Client: The target is an adhesin-like protein from Methanobrevibacter.

Target sequence: MQPGEYIITAEYNDCRVSNNIKVLPVLTAENLTKKYGAKDQFVATLLDGQGKAYANQTVTFNVNGMFYNKVTDSSGQAKLNINLMPGEYIITSSYNETNVANKITVES

Starting minibinder: SNSDEVDVELTVDGKTIEVTIIFGDTIKFIYKGSDTKVTTTREFAKANPGFQVNFEGLTPEQQEAINEVVREKVREELAQ

Backbone model:
């Protein structure tokens, strides 16, 4: 079942009742510490409402006010190469209404 | 909304770096060497003239060189 809102309809005789349910994706990521110039990537993982990798979805990374769009692969991963100068940065990963904040540390 | 475009090209350490900056309701950066779409707000860029765009696939020296030019172009567009 993909994330979203669904209508579940129950029917008995000529009576019908419908209720909405909402299935939410799961977005996770971990802090990244890397040397300046290293190839380490920042990775966010997106799962659907059944816990399966959610491919071909756009995740938005906000790195100190710059927004980067990346598409999830077959493993549900969206990846951003980090070429930032040495320092500490807050990265927020977003998909729909879900946000996850992490720290990127780039060492000299 | 209407948009202005500015093309930037420079060569650093033998690599030609091409970036198009699109000025609309937001500021969009298109680096020809990457498929990553990058945006920011005019408000953020004006308040933070030392901003840094993470252009993938560049060395640190290339990254800083292109960012200096990009900052200058953004500053010129936003000037009063």
């Amino acid at each position: 079942m993909q994330p979203g809102e669904y209508i579940i309809t129950a029917e008995y005789n000529d009576c019908r009742v419908s209720n909405n349910i909402k299935v939410l994706p799961v977005l996770t990521a971990e802090n990244l510490t890397k040397k300046y110039g290293a190839k380490d990537q920042f990775v966010a993982t997106l799962l659907d409402g059944q816990g399966k990798a959610y491919a071909n979805q756009t995740v938005t990374f906000n790195v100190n006010g710059m927004f980067y769009n990346k598409v999830t692969d077959s493993s549900g991963q969206a990846k951003l190469n980090i070429n930032l100068m040495p320092g500490e940065y807050i990265i927020t990963s977003s998909y729909n209404e879900t946000n996850v904040a992490n720290k990127i540390t780039v060492e000299s | 909304s209407n948009s202005d475009e500015v093309d930037v090209e420079l060569t650093v350490d033998g690599k030609t770096i091409e970036v198009t900056i699109i000025f609309g309701d937001t500021i969009k950066f298109i680096y020809k060497g990457s498929d990553t779409k990058v945006t920011t707000t005019r408000e953020f860029a004006k308040a933070n003239p030392g901003f840094q765009v993470n252009f993938e696939g560049l060395t640190p020296e290339q990254q800083e060189a292109i960012n200096e030019v990009v900052r200058e172009k953004v500053r010129e567009e936003l000037a009063q």

Consultant: All structures and outcomes here are computer predictions, untested by experiment.

Client: Does the binder's N54Q mutant have less predicted affinity than the starting design, our template?

Consultant: Yes, much less. N54, in a binder loop, lies against the target's Y68 and L84 and hydrogen-bonds to the backbone at N81 and N83. Glutamine keeps these contacts, but neighbouring F55 and E56 lose hydrogen bonds to that target loop. The extra length probably nudges the loops apart.

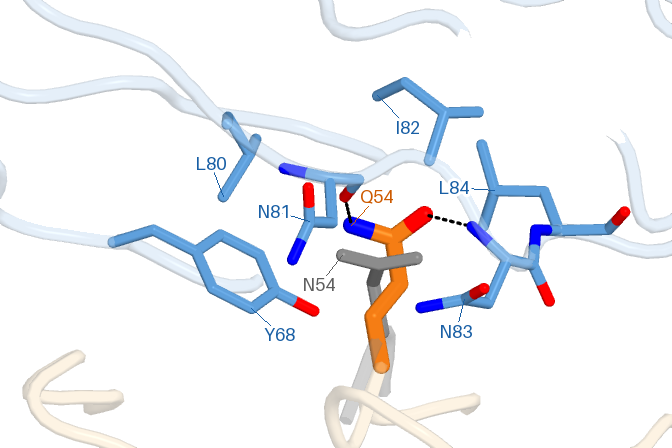
N54Q beside target Y68 and L80 to L84, with the old side chain gray, the new one orange and target residues blue. The close-ups each come from a single predicted structure, whose polar contacts are dashed; the text follows the consensus of the predictions, so the two can differ.

Client: How is predicted binding affected by F44Q?

Consultant: It isn't, really, so the template stands. F44, in the first helix, covers the target's N64, G65 and M66, whereas glutamine reaches only G65. A new salt bridge from binder D35 to target K70 may compensate.

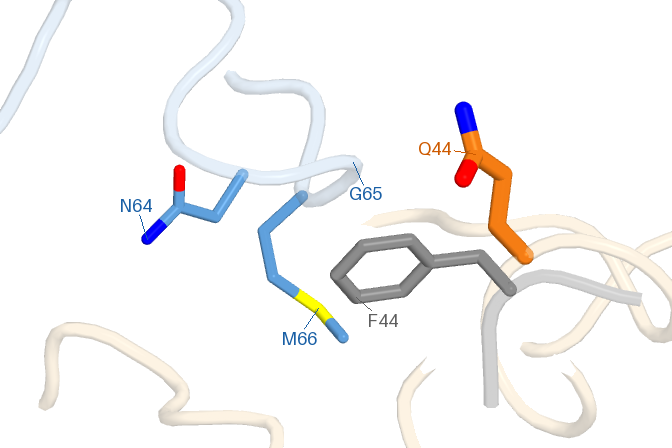
F44Q with target N64, G65 and M66.

Client: With E56R, would the modelled complex be more or less stable?

Consultant: Far less stable, with no reliable placement of the binder. E56 forms a salt bridge with the target's K70 and hydrogen-bonds to N81. Arginine reverses the charge, presumably turning attraction to that lysine into repulsion.

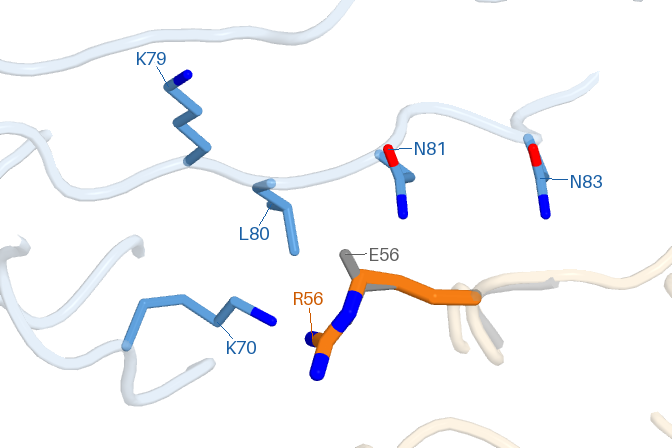
E56R overlaid on the template's pose, with target K70, K79, L80, N81 and N83.

Client: N54R: good or bad idea for predicted binding?

Consultant: Bad idea; it drops sharply, and the binder's position becomes uncertain. A long, charged arginine probably cannot fit where asparagine bonds to the target's backbone.

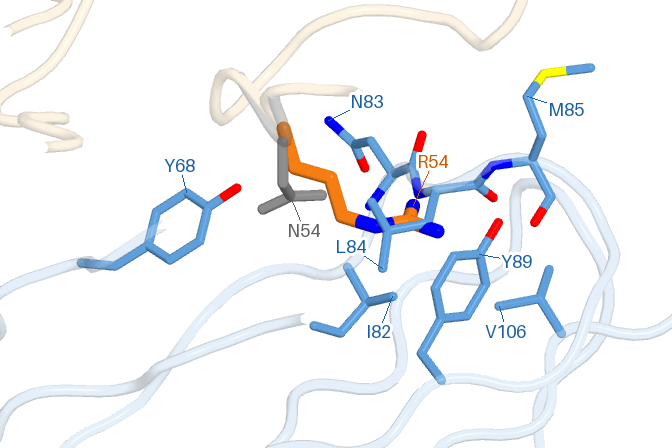
N54R overlaid on the template's pose, with target residues including Y68, N83, L84 and Y89.

Client: Your verdict on N54L: tighter, looser or the same?

Consultant: Looser, by prediction, though less drastically than with glutamine or arginine. Leucine still meets the target's Y68 and L84, but cannot make asparagine's side-chain hydrogen bonds to N81 and N83. The site seems to need both compact size and a polar tip.

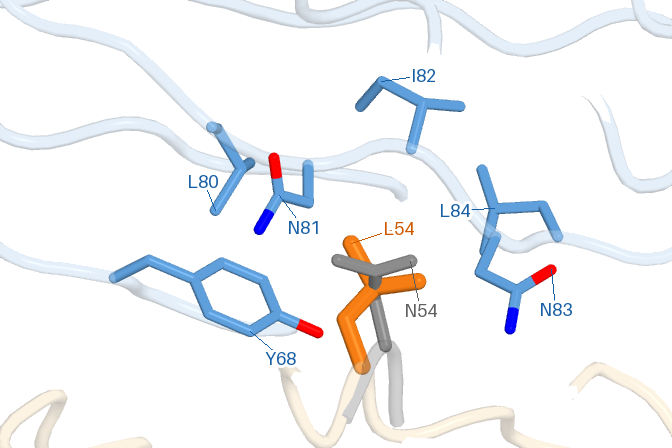
N54L with target Y68 and L80 to L84.

Client: Does E64R leave less predicted affinity than the template has?

Consultant: No, it holds more, and becomes the template. In the binder's second helix, E64 only grazes the target's M85, while arginine rests against it, plausibly using its long hydrocarbon stem. Binder P60 also gains a backbone hydrogen bond to target Y36, although binder T36 loses some contacts.

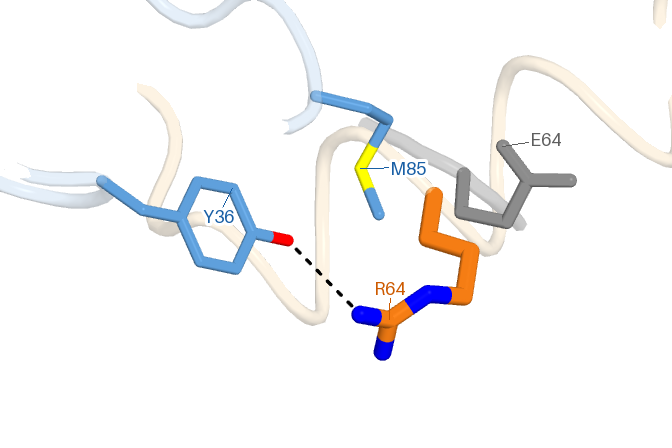
E64R with target Y36 and M85.

Client: What does S3A do to predicted binding?

Consultant: Essentially nothing, and it isn't kept. Neither side chain makes lasting contact with the target from this loop near the binder's N-terminus.

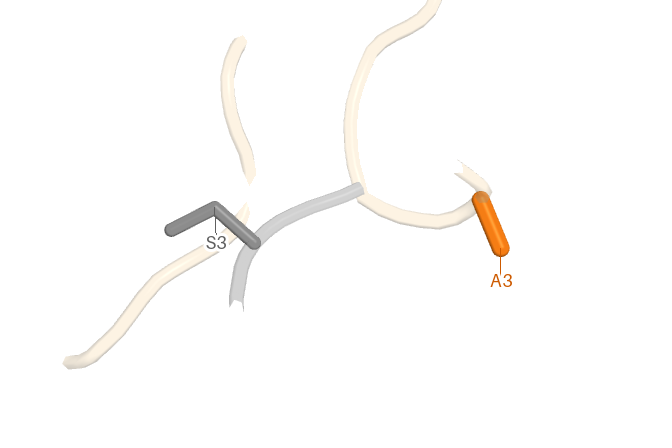
S3A, with the old binder overlaid on the new pose and no target residue near enough to draw.

Client: Would Q52V make the modelled complex more or less stable?

Consultant: Less stable. From its loop, Q52 lies along the target's L84 and M85 and hydrogen-bonds to Y89 and the M85 backbone. Short, nonpolar valine loses those bonds and only brushes the surface, which likely explains the drop.

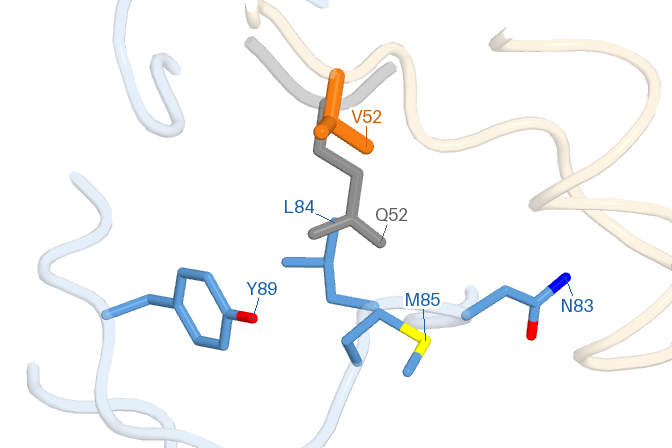
Q52V with target N83, L84, M85 and Y89.

Client: Is G57P a good or bad idea?

Consultant: Bad; predicted binding falls steeply. Only a faint touch on the target's N83 disappears, too little to explain that. Proline may forbid a backbone shape this binder loop needs.

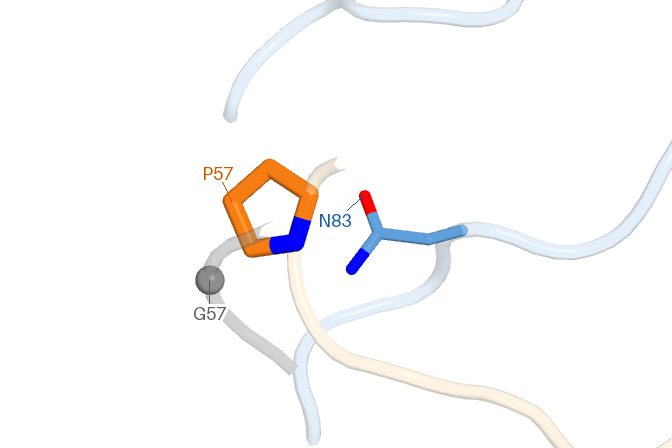
G57P with target N83.

Client: Tighter, looser or the same with E61L?

Consultant: Much looser, as modelled. This loop glutamate only skims the target's Y36, and leucine makes no lasting contact. The contacts don't account for so large a loss.

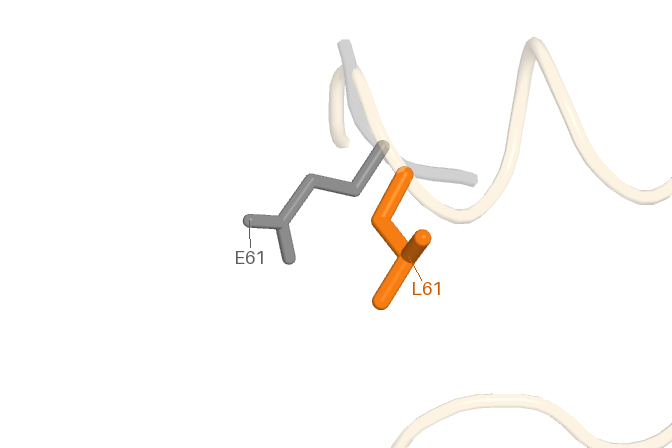
E61L, with no target residue near enough to draw.

Client: Does the T39L mutant retain less predicted affinity?

Consultant: Yes, far less, and it finds no dependable docking position. T39, in the binder's fourth strand, pairs backbone to backbone with the target's F67. Leucine has the same backbone atoms, so perhaps threonine's smaller, strand-favouring side chain is what supports the pairing.

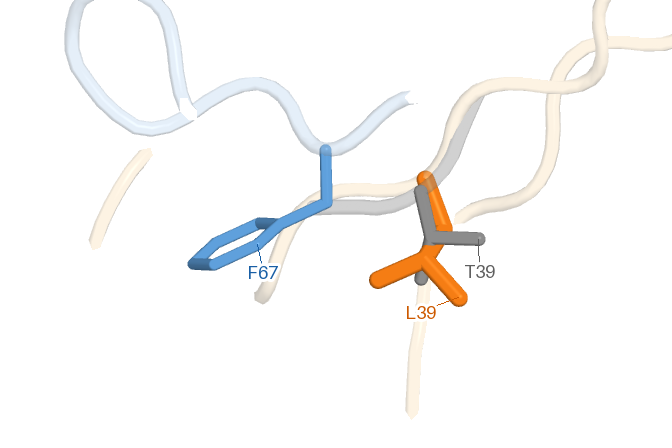
T39L overlaid on the template's pose, with target F67.

Client: How does F51G affect predicted binding?

Consultant: Negatively, by a wide margin. The ring of F51 sits against the target's M66. Glycine removes that contact, and binder F44 loses M66 too. Although binder V53 now reaches it, the methionine probably loses much of its hydrophobic cover.

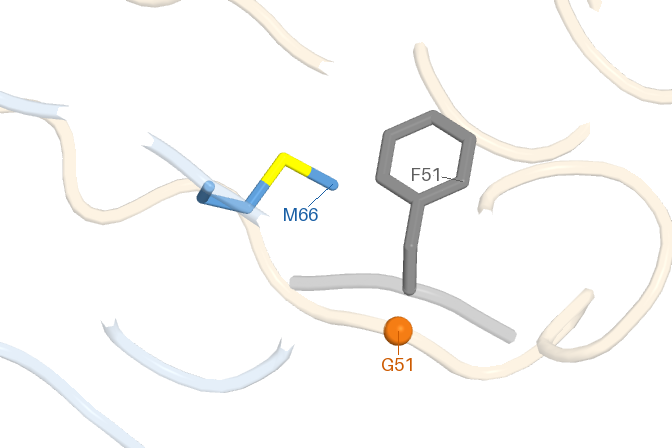
F51G with target M66.

Client: If Q63P went in, would the modelled complex be more or less stable?

Consultant: More stable, so this is the new template. Q63, early in the second helix, leans on the target's N83; proline only lightly touches Y36, N83 and M85. Binder V53 regains target M66, but binder L58 loses its backbone hydrogen bond to N83. With contacts so mixed, the benefit may come from proline stiffening the start of the helix.

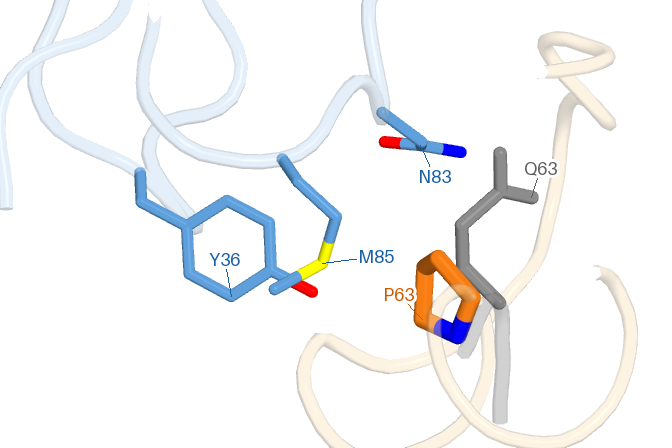
Q63P with target Y36, N83 and M85.

Client: And I66V, good idea or bad?

Consultant: Good idea; predicted affinity rises, and it joins the template. Neither residue, in the second helix, steadily contacts the target. However, binder L58 recovers its bond to N83, and binder T36 settles against the target's Y68 and K70. The smaller side chain may adjust the binder's internal packing.

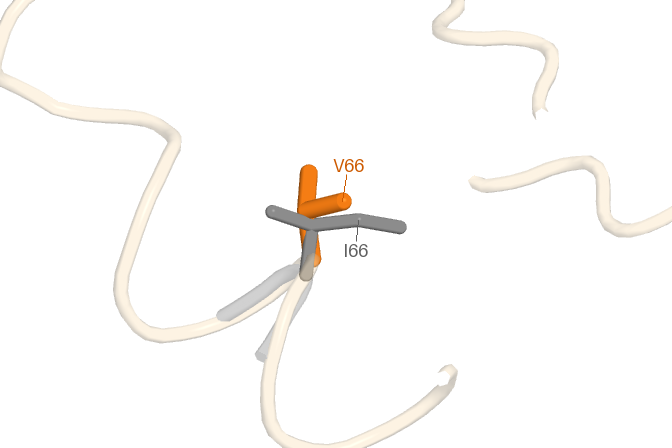
I66V, with no target residue near enough to draw.

Client: What's the verdict on F55Y?

Consultant: Looser, in the prediction. Both residues hydrogen-bond to the target's N83 through their backbone, so the contacts offer no explanation. The added hydroxyl might sit poorly within the binder.

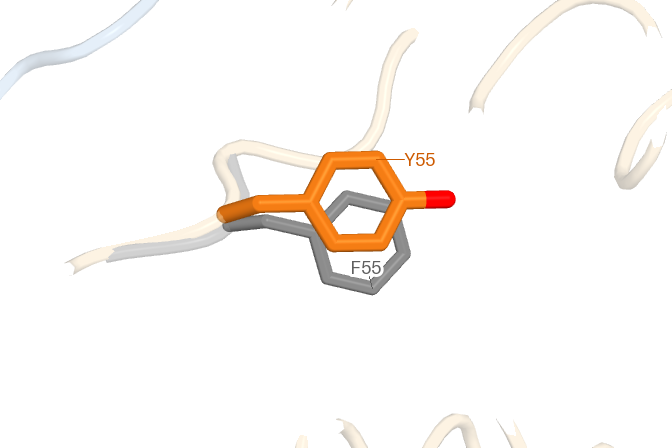
F55Y, with no target residue near enough to draw.

Client: Does F29S give less predicted affinity than the template?

Consultant: Yes, much less, with no trustworthy binding arrangement. F29, in the third strand, scarcely reaches the target's M66. Its ring more likely supports the binder's core, where small, polar serine would leave a cavity.

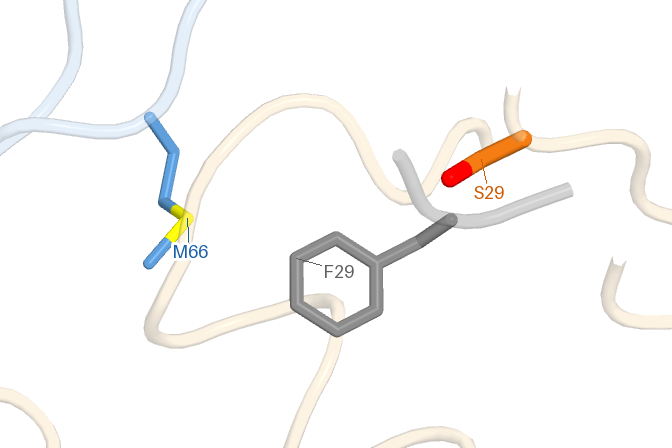
F29S overlaid on the template's pose, with target M66.

Client: How does predicted binding respond to V53L?

Consultant: Very negatively. Both side chains touch the target's M66, so the contacts don't reveal why. Leucine's greater bulk may distort the binder loop between the hydrogen-bonding Q52 and N54.

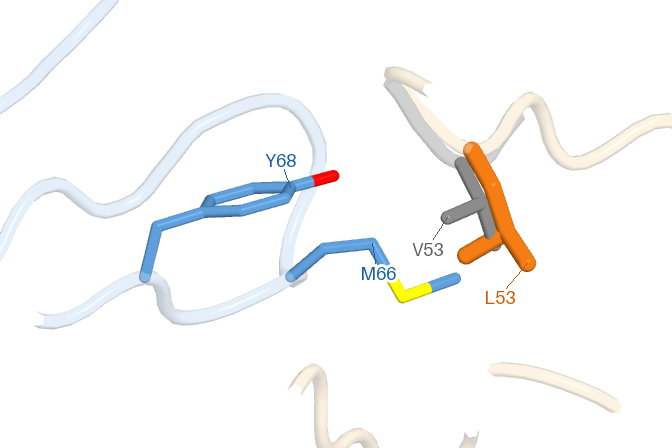
V53L with target M66 and Y68.

Client: Would P63L leave the modelled complex more or less stable?

Consultant: Far less stable. Leucine presses more fully against the target's Y36, L84 and M85 than proline does. Yet binder V53 loses M66, and binder E56 loses L80 and its bond to the N81 backbone. Extra bulk and lost rigidity may shift the binding loop.

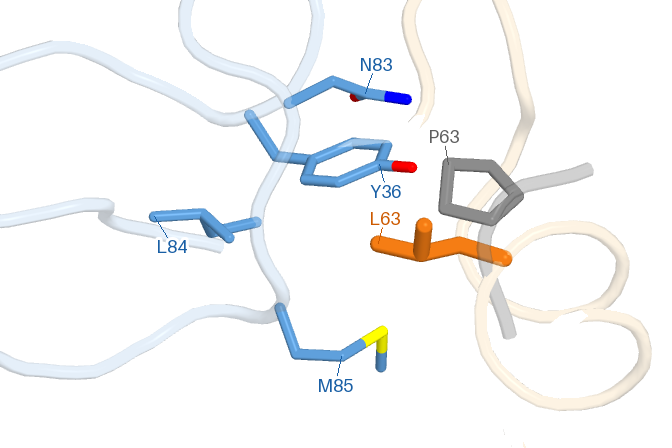
P63L with target Y36, N83, L84 and M85.

Client: Which design is best overall?

Consultant: The Q63P/E64R/I66V mutant, predicted to bind far better than the starting design, with a confidently modelled interface.

Its sequence: SNSDEVDVELTVDGKTIEVTIIFGDTIKFIYKGSDTKVTTTREFAKANPGFQVNFEGLTPEQPRAVNEVVREKVREELAQ

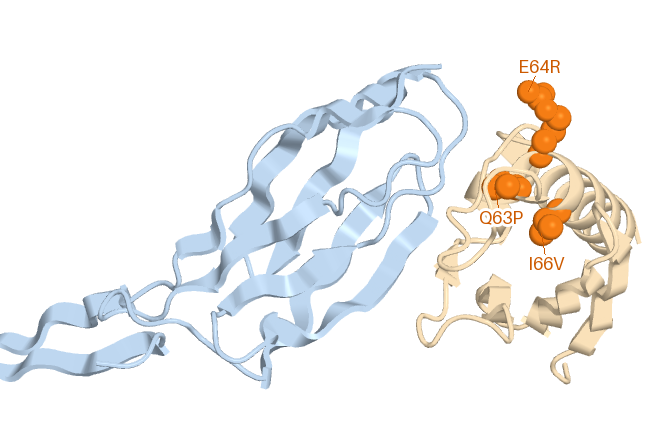
The final complex, with the target pale blue, the binder pale orange and side chains that differ from the start as orange spheres.

Client: So what does this target want from a binder?

Consultant: The predictions favor a strand that pairs with the target's F67 through T39, and hydrophobic cover for its M66 from V38, F51 and a compact V53. Binder F44 contributes too, but tolerates glutamine.

Along the target's N81 to M85 loop, they favor well-fitted polar groups: Q52 reaching the M85 backbone and Y89, short N54 bonding to the backbone, and acidic E56 facing K70. In the binder's second helix, they prefer proline at 63, arginine at 64 against target M85, and valine at 66.

They disfavor extra bulk at binder positions 39, 53, 54 and 63, nonpolar replacements at 52 and 54, and positive charge at 56. Binder F29, F55, G57 and E61 also look worth keeping, although their side chains have little or no contact with the target.